The most distinctive residue of this site is an arginine: a long, positively charged side chain on a strand, in a site made up largely of nonpolar surface. It belongs to an ACT domain-containing protein from Candidatus Methanomassiliicoccus intestinalis, perhaps shown here as a single domain. ACT domains are small folds that often sense amino acids. The binder is a minibinder of 86 residues.

Target sequence: MSCLIDQISVFVENRPGKLASISEVMEAQKVNFLAFSLAEADGFGLLRAVVSDPHAIATVMRDLGYAVIVNKVIAVKVKHQPGGLKGIAIKLGEAQINVDYGYAYTKNDSAVLILRVDDAEKAVDVLKEAGFNLLDEEDLKD

Starting binder sequence: SAVVVSVEFDYNIDASVPINYYFDDGEERELTLEEQIWATDMAIGFFELYLLNPKVQKNASPEIIESVKKRLESYKKRYEELVAQQ

Modelled complex:
């Protein structure tokens, strides 16, 4: 199983109610959210989501007129302890891996860190060798 | 409901670490102390990720780096205050 996770990004015009509309559309399509983040960027709303069938959902959303891309991200299970991300930051920096964005959320008394990086395969290798717990899509479903 | 902490890495703009809370039944609620502690710790981690990012180290101005360092120290202080409430 690959530790590279498919994430969808859905772009909308930043107008009142448009982000809420995306959430409603995805609920109507019975999308099973594994992880998500809402952001704003340069006049656009942006939903980033890890979902159970990302390519099928991307197709549906594109057919509905949304701009959608699918990107590879990595997922790291982090414990509820101080400085849990600092070790990750140090290892990625030592390996000269750039982070473009990240988000973290709680699930089942643990936390998951999602990172978009410039070299995801190298990041997985570096972080696994350092002892971090890299998750695949099945792990996120738990 | 999920508490989500995020960051966008842009070396031309001061880093921001929004903390978002999503309702699953439409009811607004306050974060618990435990959730606040977790979110603050994650924000600290994201500021550290920003400062240790090679692209940021090469390209961000000293003024932006110093601003992010001040935010990091403020969040560390907030973390200590929250833990003291346990």
């Amino acid at each position: 199983m690959s530790c590279l996770i498919d994430q969808i990004s859905v772009f909308v015009e930043n107008r009142p109610g448009k982000l809420a509309s995306i959430s409603e559309v995805m609920e109507a399509q019975k999308v099973n959210f594994l992880a998500f983040s809402l952001a704003e960027a340069d006049g656009f709303g942006l939903l980033r989501a890890v979902v159970s069938d990302p390519h099928a959902i991307a197709t549906v959303m594109r057919d509905l007129g949304y701009a959608v891309i699918v990107n590879k991200v990595i997922a790291v299970k982090v414990k509820h302890q101080p400085g849990g991300l600092k070790g990750i930051a140090i290892k990625l920096g030592e390996a000269q891996i750039n982070v473009d964005y990240g988000y973290a959320y709680t699930k089942n008394d643990s936390a998951v860190l999602i990172l978009r990086v410039d070299d995801a395969e190298k990041a997985v290798d570096v972080l696994k060798e350092a002892g971090f717990n890299l998750l695949d899509e099945e792990d996120l479903k738990d | 409901s999920a508490v989500v902490v995020s960051v966008e890495f842009d070396y031309n703009i001061d880093a921001s670490v929004p903390i978002n809370y999503y309702f699953d039944d439409g009811e607004e609620r306050e974060l618990t102390l435990e959730e606040q502690i977790w979110a603050t710790d994650m924000a600290i981690g994201f500021f550290e990720l920003y400062l240790l990012n090679p692209k940021v180290q090469k390209n961000a101005s000293p003024e932006i780096i110093e601003s992010v360092k001040k935010r990091l120290e403020s969040y560390k202080k907030r973390y200590e205050e929250l833990v003291a409430q346990q």

The arginine is the target's Arg48, and the binder's Glu8 forms a salt bridge with it. Around that pair, the binder's first strand runs along the target's strand residues 100 to 106, joined by backbone hydrogen bonds. Its first helix lays Trp38, Met42, Phe46, Leu49 and Leu52 over nonpolar target residues such as Leu85 and Ala89. Where that helix ends, Asn53, Pro54 and Lys55 meet the target loop around Asn98.

All structures and effects here are computed, not measured, and real binding may differ.

### Variant 1: Tyr22→Phe/Phe46→Asn/Glu48→Asp/Lys58→Arg

These substitutions fall on the binder's second strand and first two helices. The variant is predicted to bind much more weakly, and the best design so far stays as it was. Before the change, Phe46 fills a pocket formed by the target's Leu85, Gly102, Tyr103, Ala104 and Leu113, Glu48 rests on Lys86, and Tyr22 hydrogen-bonds to the backbone of Leu38. Lys58 has no steady contact. The variant cannot be placed reliably, so its new contacts cannot be read. A small polar asparagine in a greasy pocket is a likely contributor, though the other substitutions may matter too.

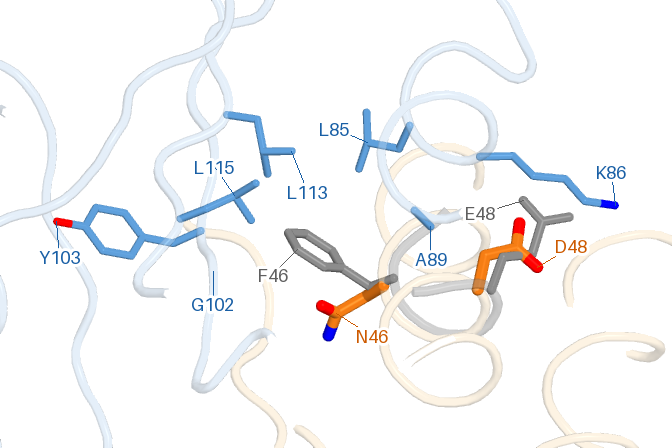
Close-up of the binder's Phe46→Asn and Glu48→Asp, with the old side chains in gray, the new ones in orange and target residues including Leu85, Lys86 and Tyr103 in blue. The close-ups each come from a single predicted structure, whose polar contacts are dashed; only those that persist from model to model count as bonds in the text.

### Variant 2: Val7→Met/Asn53→Asp

One substitution is in the middle of the first strand, the other in the loop after the first helix. Together they are predicted to bind more tightly, and both are carried forward. Yet the listed contacts do not change. Residue 7 keeps its backbone-to-backbone hydrogen bond with the target's Gly102, and residue 53 still touches Asn98 and hydrogen-bonds to the backbone of Val99. The contacts therefore do not explain the gain, or show which substitution brings it.

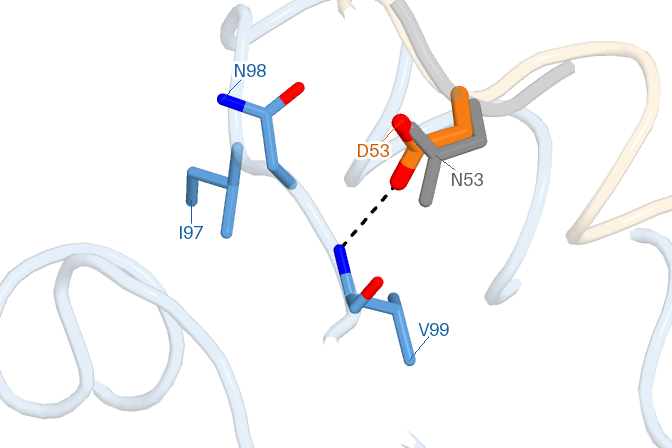
Close-up of the binder's Asn53→Asp beside the target's Ile97, Asn98 and Val99.

### Variant 3: Ser6→Pro/Phe46→Asn/Asp53→Trp/Tyr79→Trp

This set reaches from the first strand to the third helix, and it is predicted to bind much more weakly; it is not kept. In the best design so far, Ser6 sits against the target's Tyr103, Phe46 fills its nonpolar pocket, Asp53 holds the Asn98 loop and Tyr79 lies on Pro82. Again no trustworthy placement emerges. Asparagine at 46 is once more a poor match in size and polarity for the pocket, but its share of the loss cannot be separated from the others.

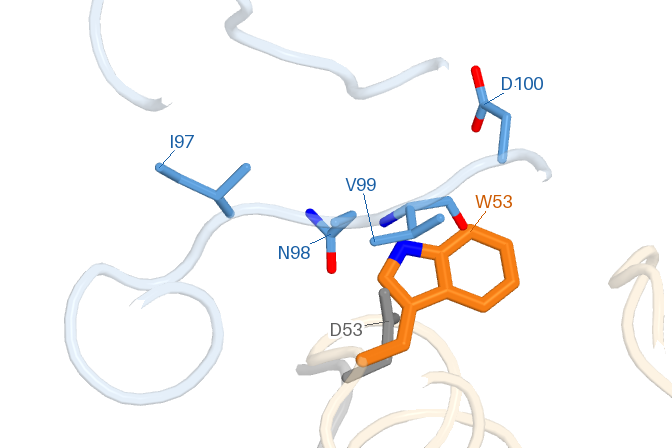
Close-up of the binder's Asp53→Trp, with the variant laid onto the earlier design's pose, near the target's Asn98, Val99 and Asp100.

### Variant 4: Ser6→Phe/Glu8→Ile

Both substitutions put nonpolar side chains on the first strand. The variant is predicted to bind much more weakly, so the best design so far stands. Phe6 keeps Tyr103 and adds contact with the target's Phe36. Ile8, however, loses the salt bridge to Arg48 and makes only faint contact with its neighbors. Elsewhere, Met42 lets go of Ala104 and Pro54 of Asn98. The likeliest reason is that an uncharged side chain leaves Arg48 without its partner.

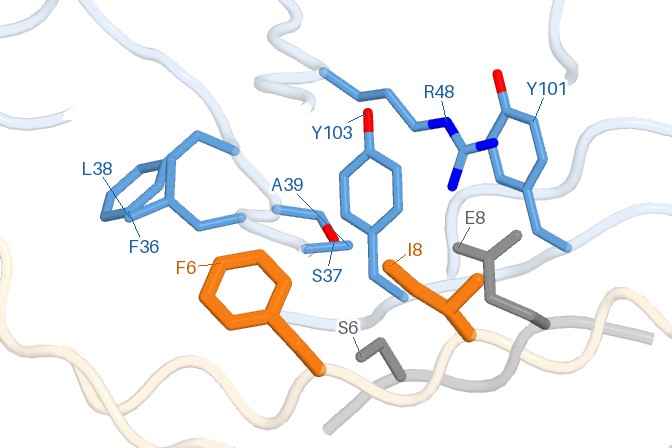
Close-up of the binder's Ser6→Phe and Glu8→Ile, with the target's Phe36, Arg48 and Tyr103 among the residues shown.

### Variant 5: Glu8→Leu/Phe9→Asp/Tyr22→Phe/Tyr79→Lys

Two neighbors at the end of the first strand change here, along with one residue on the second strand and one on the third helix. The prediction is much weaker binding, and nothing is carried forward. Glu8 had paired with Arg48, while Phe9 had covered the target's Val99 and Asp100. With no dependable pose, the new contacts are unknown. Losing the negative charge at 8 while placing one at 9, near the target's own Asp100, plausibly hurts, but four substitutions came together.

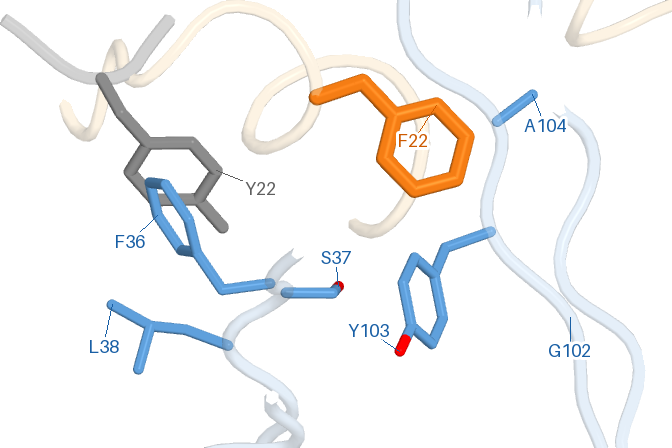
Close-up of the binder's Tyr22→Phe, with the variant laid onto the earlier design's pose, near the target's Phe36 and Leu38.

### Variant 6: Val3→Leu/Val5→Phe/Tyr22→Met/Tyr79→Met

This variant changes the two paired strands and the third helix, and is predicted to bind much more weakly. The best design so far is unchanged. Some contacts improve: Leu3 gains backbone hydrogen bonding with the target's Thr106, and Asp24 now touches Phe36. Phe5 keeps its backbone bond to Ala104. Met22 still covers Phe36 and Leu38 but loses the hydrogen bond to Leu38's backbone, Met79 leaves Pro82, and Phe46 loses Ala104. These modest, mixed changes do not clearly account for so large a drop.

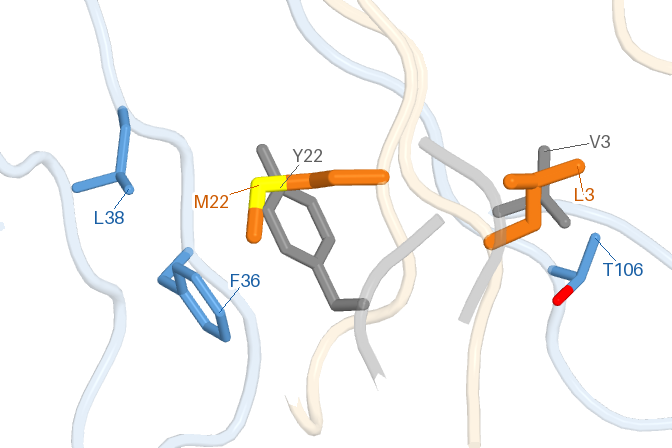
Close-up of the binder's Val3→Leu and Tyr22→Met, with the old binder laid onto the new pose, near the target's Phe36, Leu38 and Thr106.

### Variant 7: Val5→Leu/Glu48→Met

The first substitution is in the first strand, the second on the first helix. The variant is predicted to bind more weakly, and neither is kept. Leu5 retains the backbone bond to Ala104, and Met48 still rests on the target's Lys86. Small contacts appear at Ala2 and Asp24, while Asp41 loses Pro82. One plausible reason is that methionine lacks the negative charge that suits a neighboring lysine.

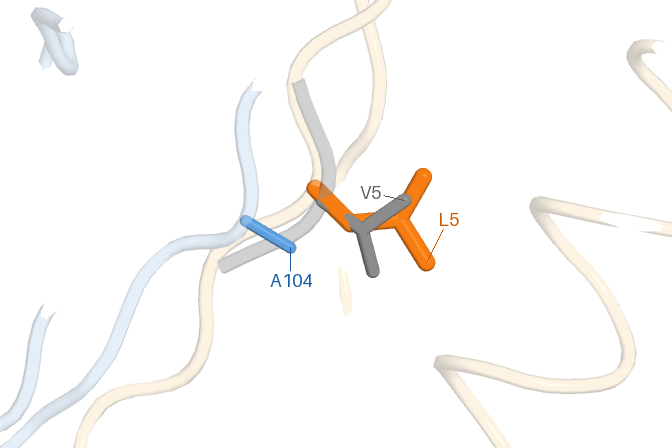
Close-up of the binder's Val5→Leu beside the target's Ala104.

### Variant 8: Val4→Ile/Pro18→Lys/Asn20→Gln/Leu49→Met

Three substitutions lie on the first two strands and one on the first helix. The variant is predicted to bind more tightly, and all four are carried forward. Val4 had only brushed the target, whereas Ile4 rests on Phe36. Lys18 and Gln20 gain faint contacts around Leu38, Met49 keeps Ala89 and Val99, and Pro54 now reaches Gly93. The larger nonpolar side chain at 4 may help, though no variant tests it alone.

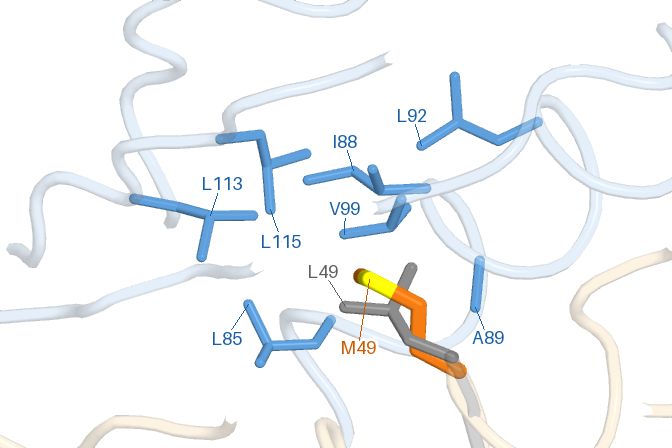
Close-up of the binder's Leu49→Met among the target's Leu85, Ala89 and Val99.

### Variant 9: Leu52→Tyr/Pro54→Ser

These substitutions flank the turn between the first and second helices. They are predicted to bind more weakly, so the best design so far holds. Tyr52 keeps Ala89 and Ile90. Ser54 gains a hydrogen bond to the target's Asn98 but gives up packing there and on Gly93, and Lys55 loses its backbone hydrogen bond to Asn98. Serine's smaller size probably explains the lost packing; whether that drives the result is uncertain.

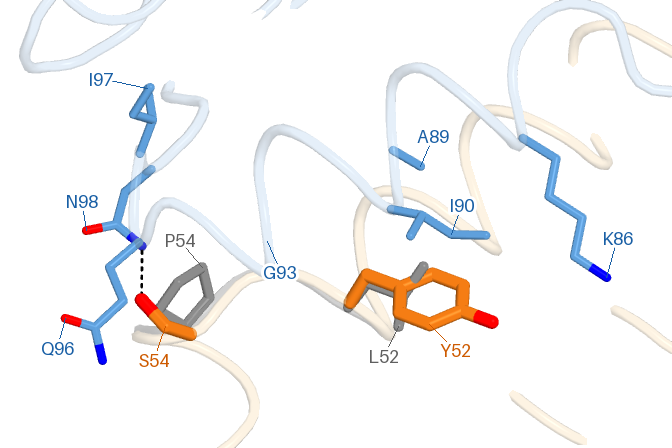
Close-up of the binder's Leu52→Tyr and Pro54→Ser, near the target's Ala89, Ile90, Gly93 and Asn98.

### Variant 10: Phe9→Ile/Gln20→Met/Tyr22→Val/Asp53→Asn

This set touches both strands and the loop at 53. It is predicted to bind more weakly and is set aside. Ile9 keeps Val99 and the backbone bond to Asp100 but no longer packs against Asp100. Met20 settles on Leu38, while Val22 loses that residue and keeps only Phe36. Asn53 preserves both of its contacts. Smaller side chains at 9 and 22 cover less of the target, which may contribute.

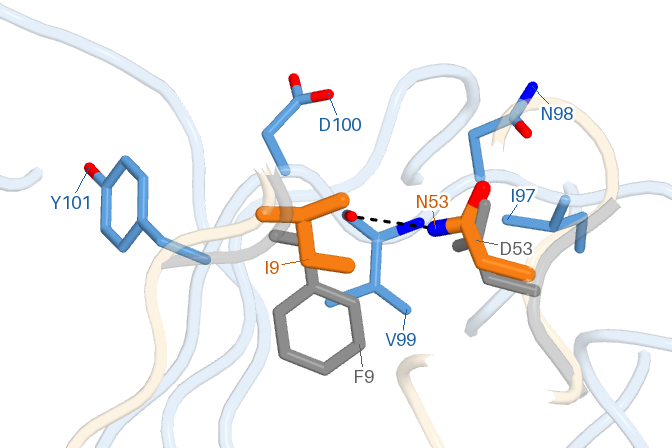
Close-up of the binder's Phe9→Ile and Asp53→Asn, near the target's Asn98, Val99 and Asp100.

### Variant 11: Phe9→Lys/Gln20→Ala/Leu52→Val/Tyr79→Arg

Here a charged side chain replaces an aromatic one at both 9 and 79, and 20 and 52 become smaller. Predicted binding is weaker, and the best design so far remains. Lys9 hydrogen-bonds to the backbone of Val99 but loses Phe9's packing and its backbone bond to Asp100. Val52 loses Ile90, and Ala20 touches nothing steadily. Arg79 does settle on Pro82, but Asp41 loses both Pro82 and its hydrogen bond to Gly83's backbone. The lost nonpolar cover at 9 and 52 is a reasonable, unproven explanation.

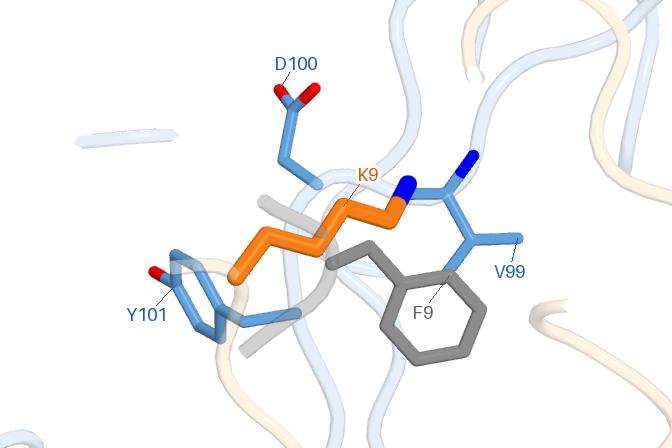
Close-up of the binder's Phe9→Lys beside the target's Val99, Asp100 and Tyr101.

### Variant 12: Glu8→Gln/Tyr22→Pro

One substitution is at the Arg48 partner, the other on the second strand. The variant is predicted to bind about as tightly as before, so the best design so far is retained. Gln8 swaps the salt bridge for hydrogen bonds to Arg48 and Asp100, and it also packs on Tyr101. Pro22 loses Phe36 and Leu38, but the nearby Gln20 gains Leu38 and a hydrogen bond to Ser37. The likely reading is that these gains offset the losses.

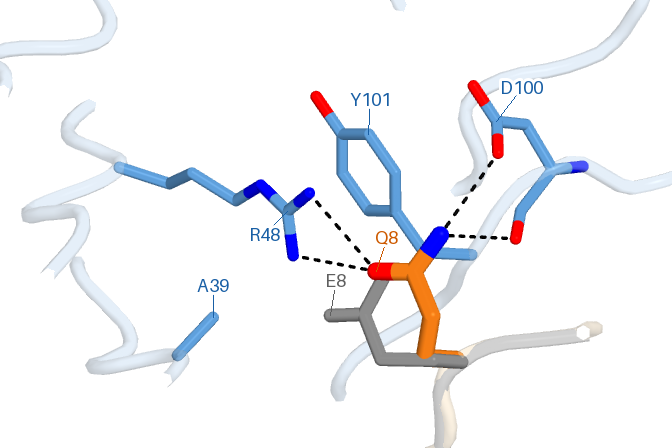
Close-up of the binder's Glu8→Gln, near the target's Arg48, Asp100 and Tyr101.

### Variant 13: Glu8→His/Met49→Val

The Arg48 partner changes again, this time with a shorter side chain on the first helix. Predicted binding is much weaker, and neither substitution is kept. His8 rests on the target's Ala39 and no longer pairs with Arg48. Val49 keeps Ala89 and Val99, but Ser6, Asp41 and Met42 each lose a contact. The missing negative charge at 8 is the likelier cause, although the two substitutions are not separated.

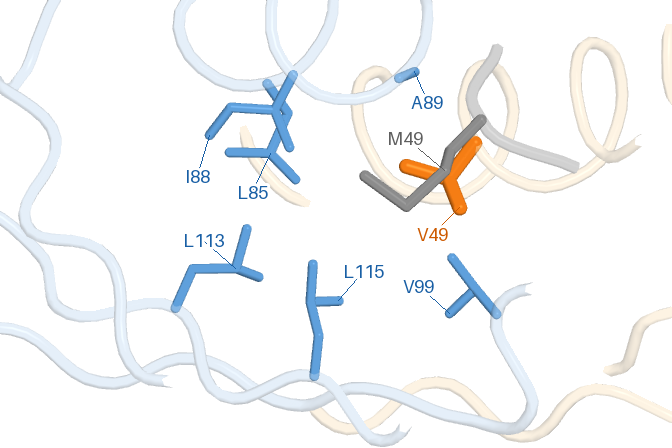
Close-up of the binder's Met49→Val among the target's Leu85, Ala89 and Val99.

### Variant 14: Glu8→Ser/Lys18→Glu/Gly45→Val/Glu48→Arg

Two strand positions and two first-helix positions change. The variant is predicted to bind much more weakly and is not carried forward. Ser8 is too short to keep the Arg48 pairing and barely meets Asp100 and Tyr101. Glu18 has no steady contact. Val45 gains Leu85, but Phe46 loses Leu85 and Ala104, and Arg48 of the binder leaves the target's Lys86. Losing one attraction at 8 and setting like charges near each other at 48 probably both count.

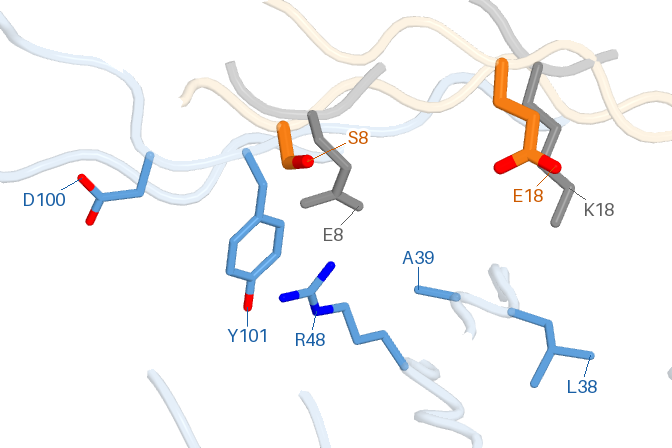
Close-up of the binder's Glu8→Ser and Lys18→Glu, near the target's Leu38, Arg48 and Asp100.

### Variant 15: Met7→Val/Glu8→Asn/Phe9→Ile/Pro54→His

Three consecutive strand-end residues change together with one at the start of the second helix. This is predicted to bind much more weakly, leaving the best design so far in place. Val7 loses its backbone bond to Gly102, and Ile9 now bonds there instead of to Asp100, a sign that the strand pairing has moved. Asn8 turns to the target's Ser37 rather than Arg48. His54 keeps Gln96 but not Gly93 or Asn98. The disturbed strand and lost salt bridge together offer a plausible reason.

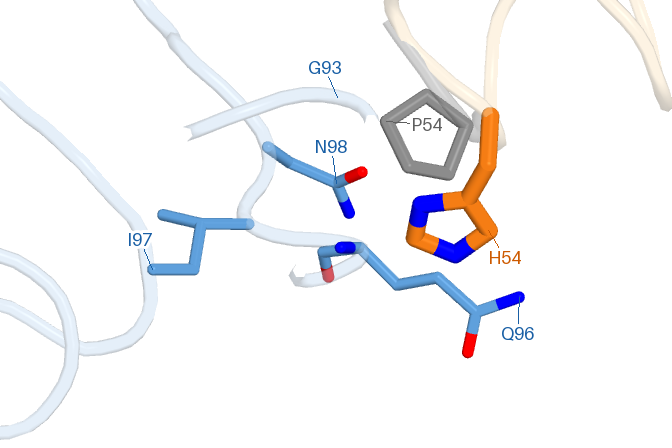
Close-up of the binder's Pro54→His, near the target's Gly93, Gln96 and Asn98.

### Variant 16: Met7→Val/Tyr79→Asp

The first substitution restores the starting residue at 7; the second puts a negative charge on the third helix. The variant is predicted to bind more weakly, and neither is kept. Val7 holds its backbone bond to Gly102 and even packs there, and Asp79 still brushes Pro82. The losses lie elsewhere: Phe9 leaves Asp100, Pro54 leaves Asn98, and Asp41 loses its hydrogen bond to Gly83's backbone. Why these two substitutions would cause that is not clear from the contacts.

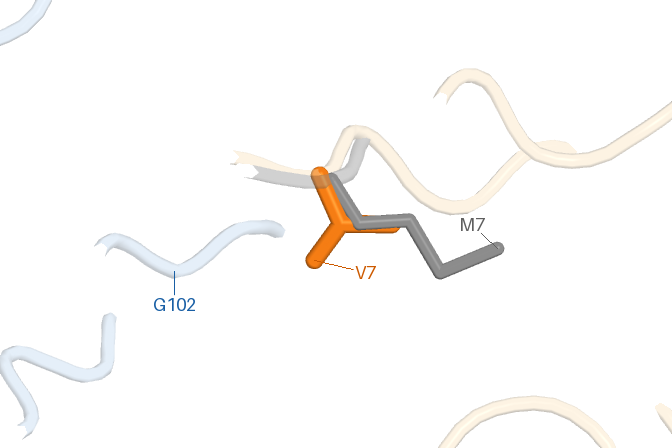
Close-up of the binder's Met7→Val beside the target's Gly102.

### The best design overall

The best design is the one reached with variant 8, which also carries Met7 and Asp53 from variant 2. It is predicted to bind much more tightly than the starting design.

Best binder sequence: SAVIVSMEFDYNIDASVKIQYYFDDGEERELTLEEQIWATDMAIGFFEMYLLDPKVQKNASPEIIESVKKRLESYKKRYEELVAQQ

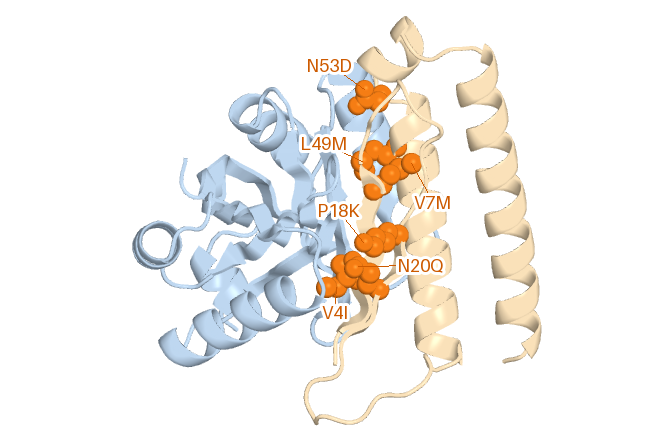
The whole complex, with the target in pale blue, the binder in pale orange and the side chains that differ from the starting design as orange spheres.

### What this target wants from a binder

The predictions favor a negatively charged side chain at binder position 8, facing the target's Arg48. Glutamine, which still hydrogen-bonds to that arginine, is the only replacement that holds its ground, and it was tried alongside Pro22. Isoleucine, leucine, histidine, serine and asparagine all come with large predicted losses, though always in company.

On the first helix, the predictions favor a large aromatic residue at 46 for the pocket around Leu85 and Tyr103, and nonpolar side chains at 49 and 52 over Ala89. Glutamate at 48 suits the target's Lys86; no replacement there accompanies a gain.

Along the first strand, what matters is keeping the backbone pairing with residues 100 to 104. Isoleucine at 4, methionine at 7 and phenylalanine at 9 all belong to the favored design, although none is tested alone. At the Asn98 loop, aspartate at 53 and proline at 54 are favored with the same caution. Position 22 looks more forgiving, since proline there comes without a predicted loss when paired with Gln8.

The patterns to avoid are a polar residue in the pocket at 46, a side chain at 8 that abandons Arg48, and a positive charge at 48 beside Lys86.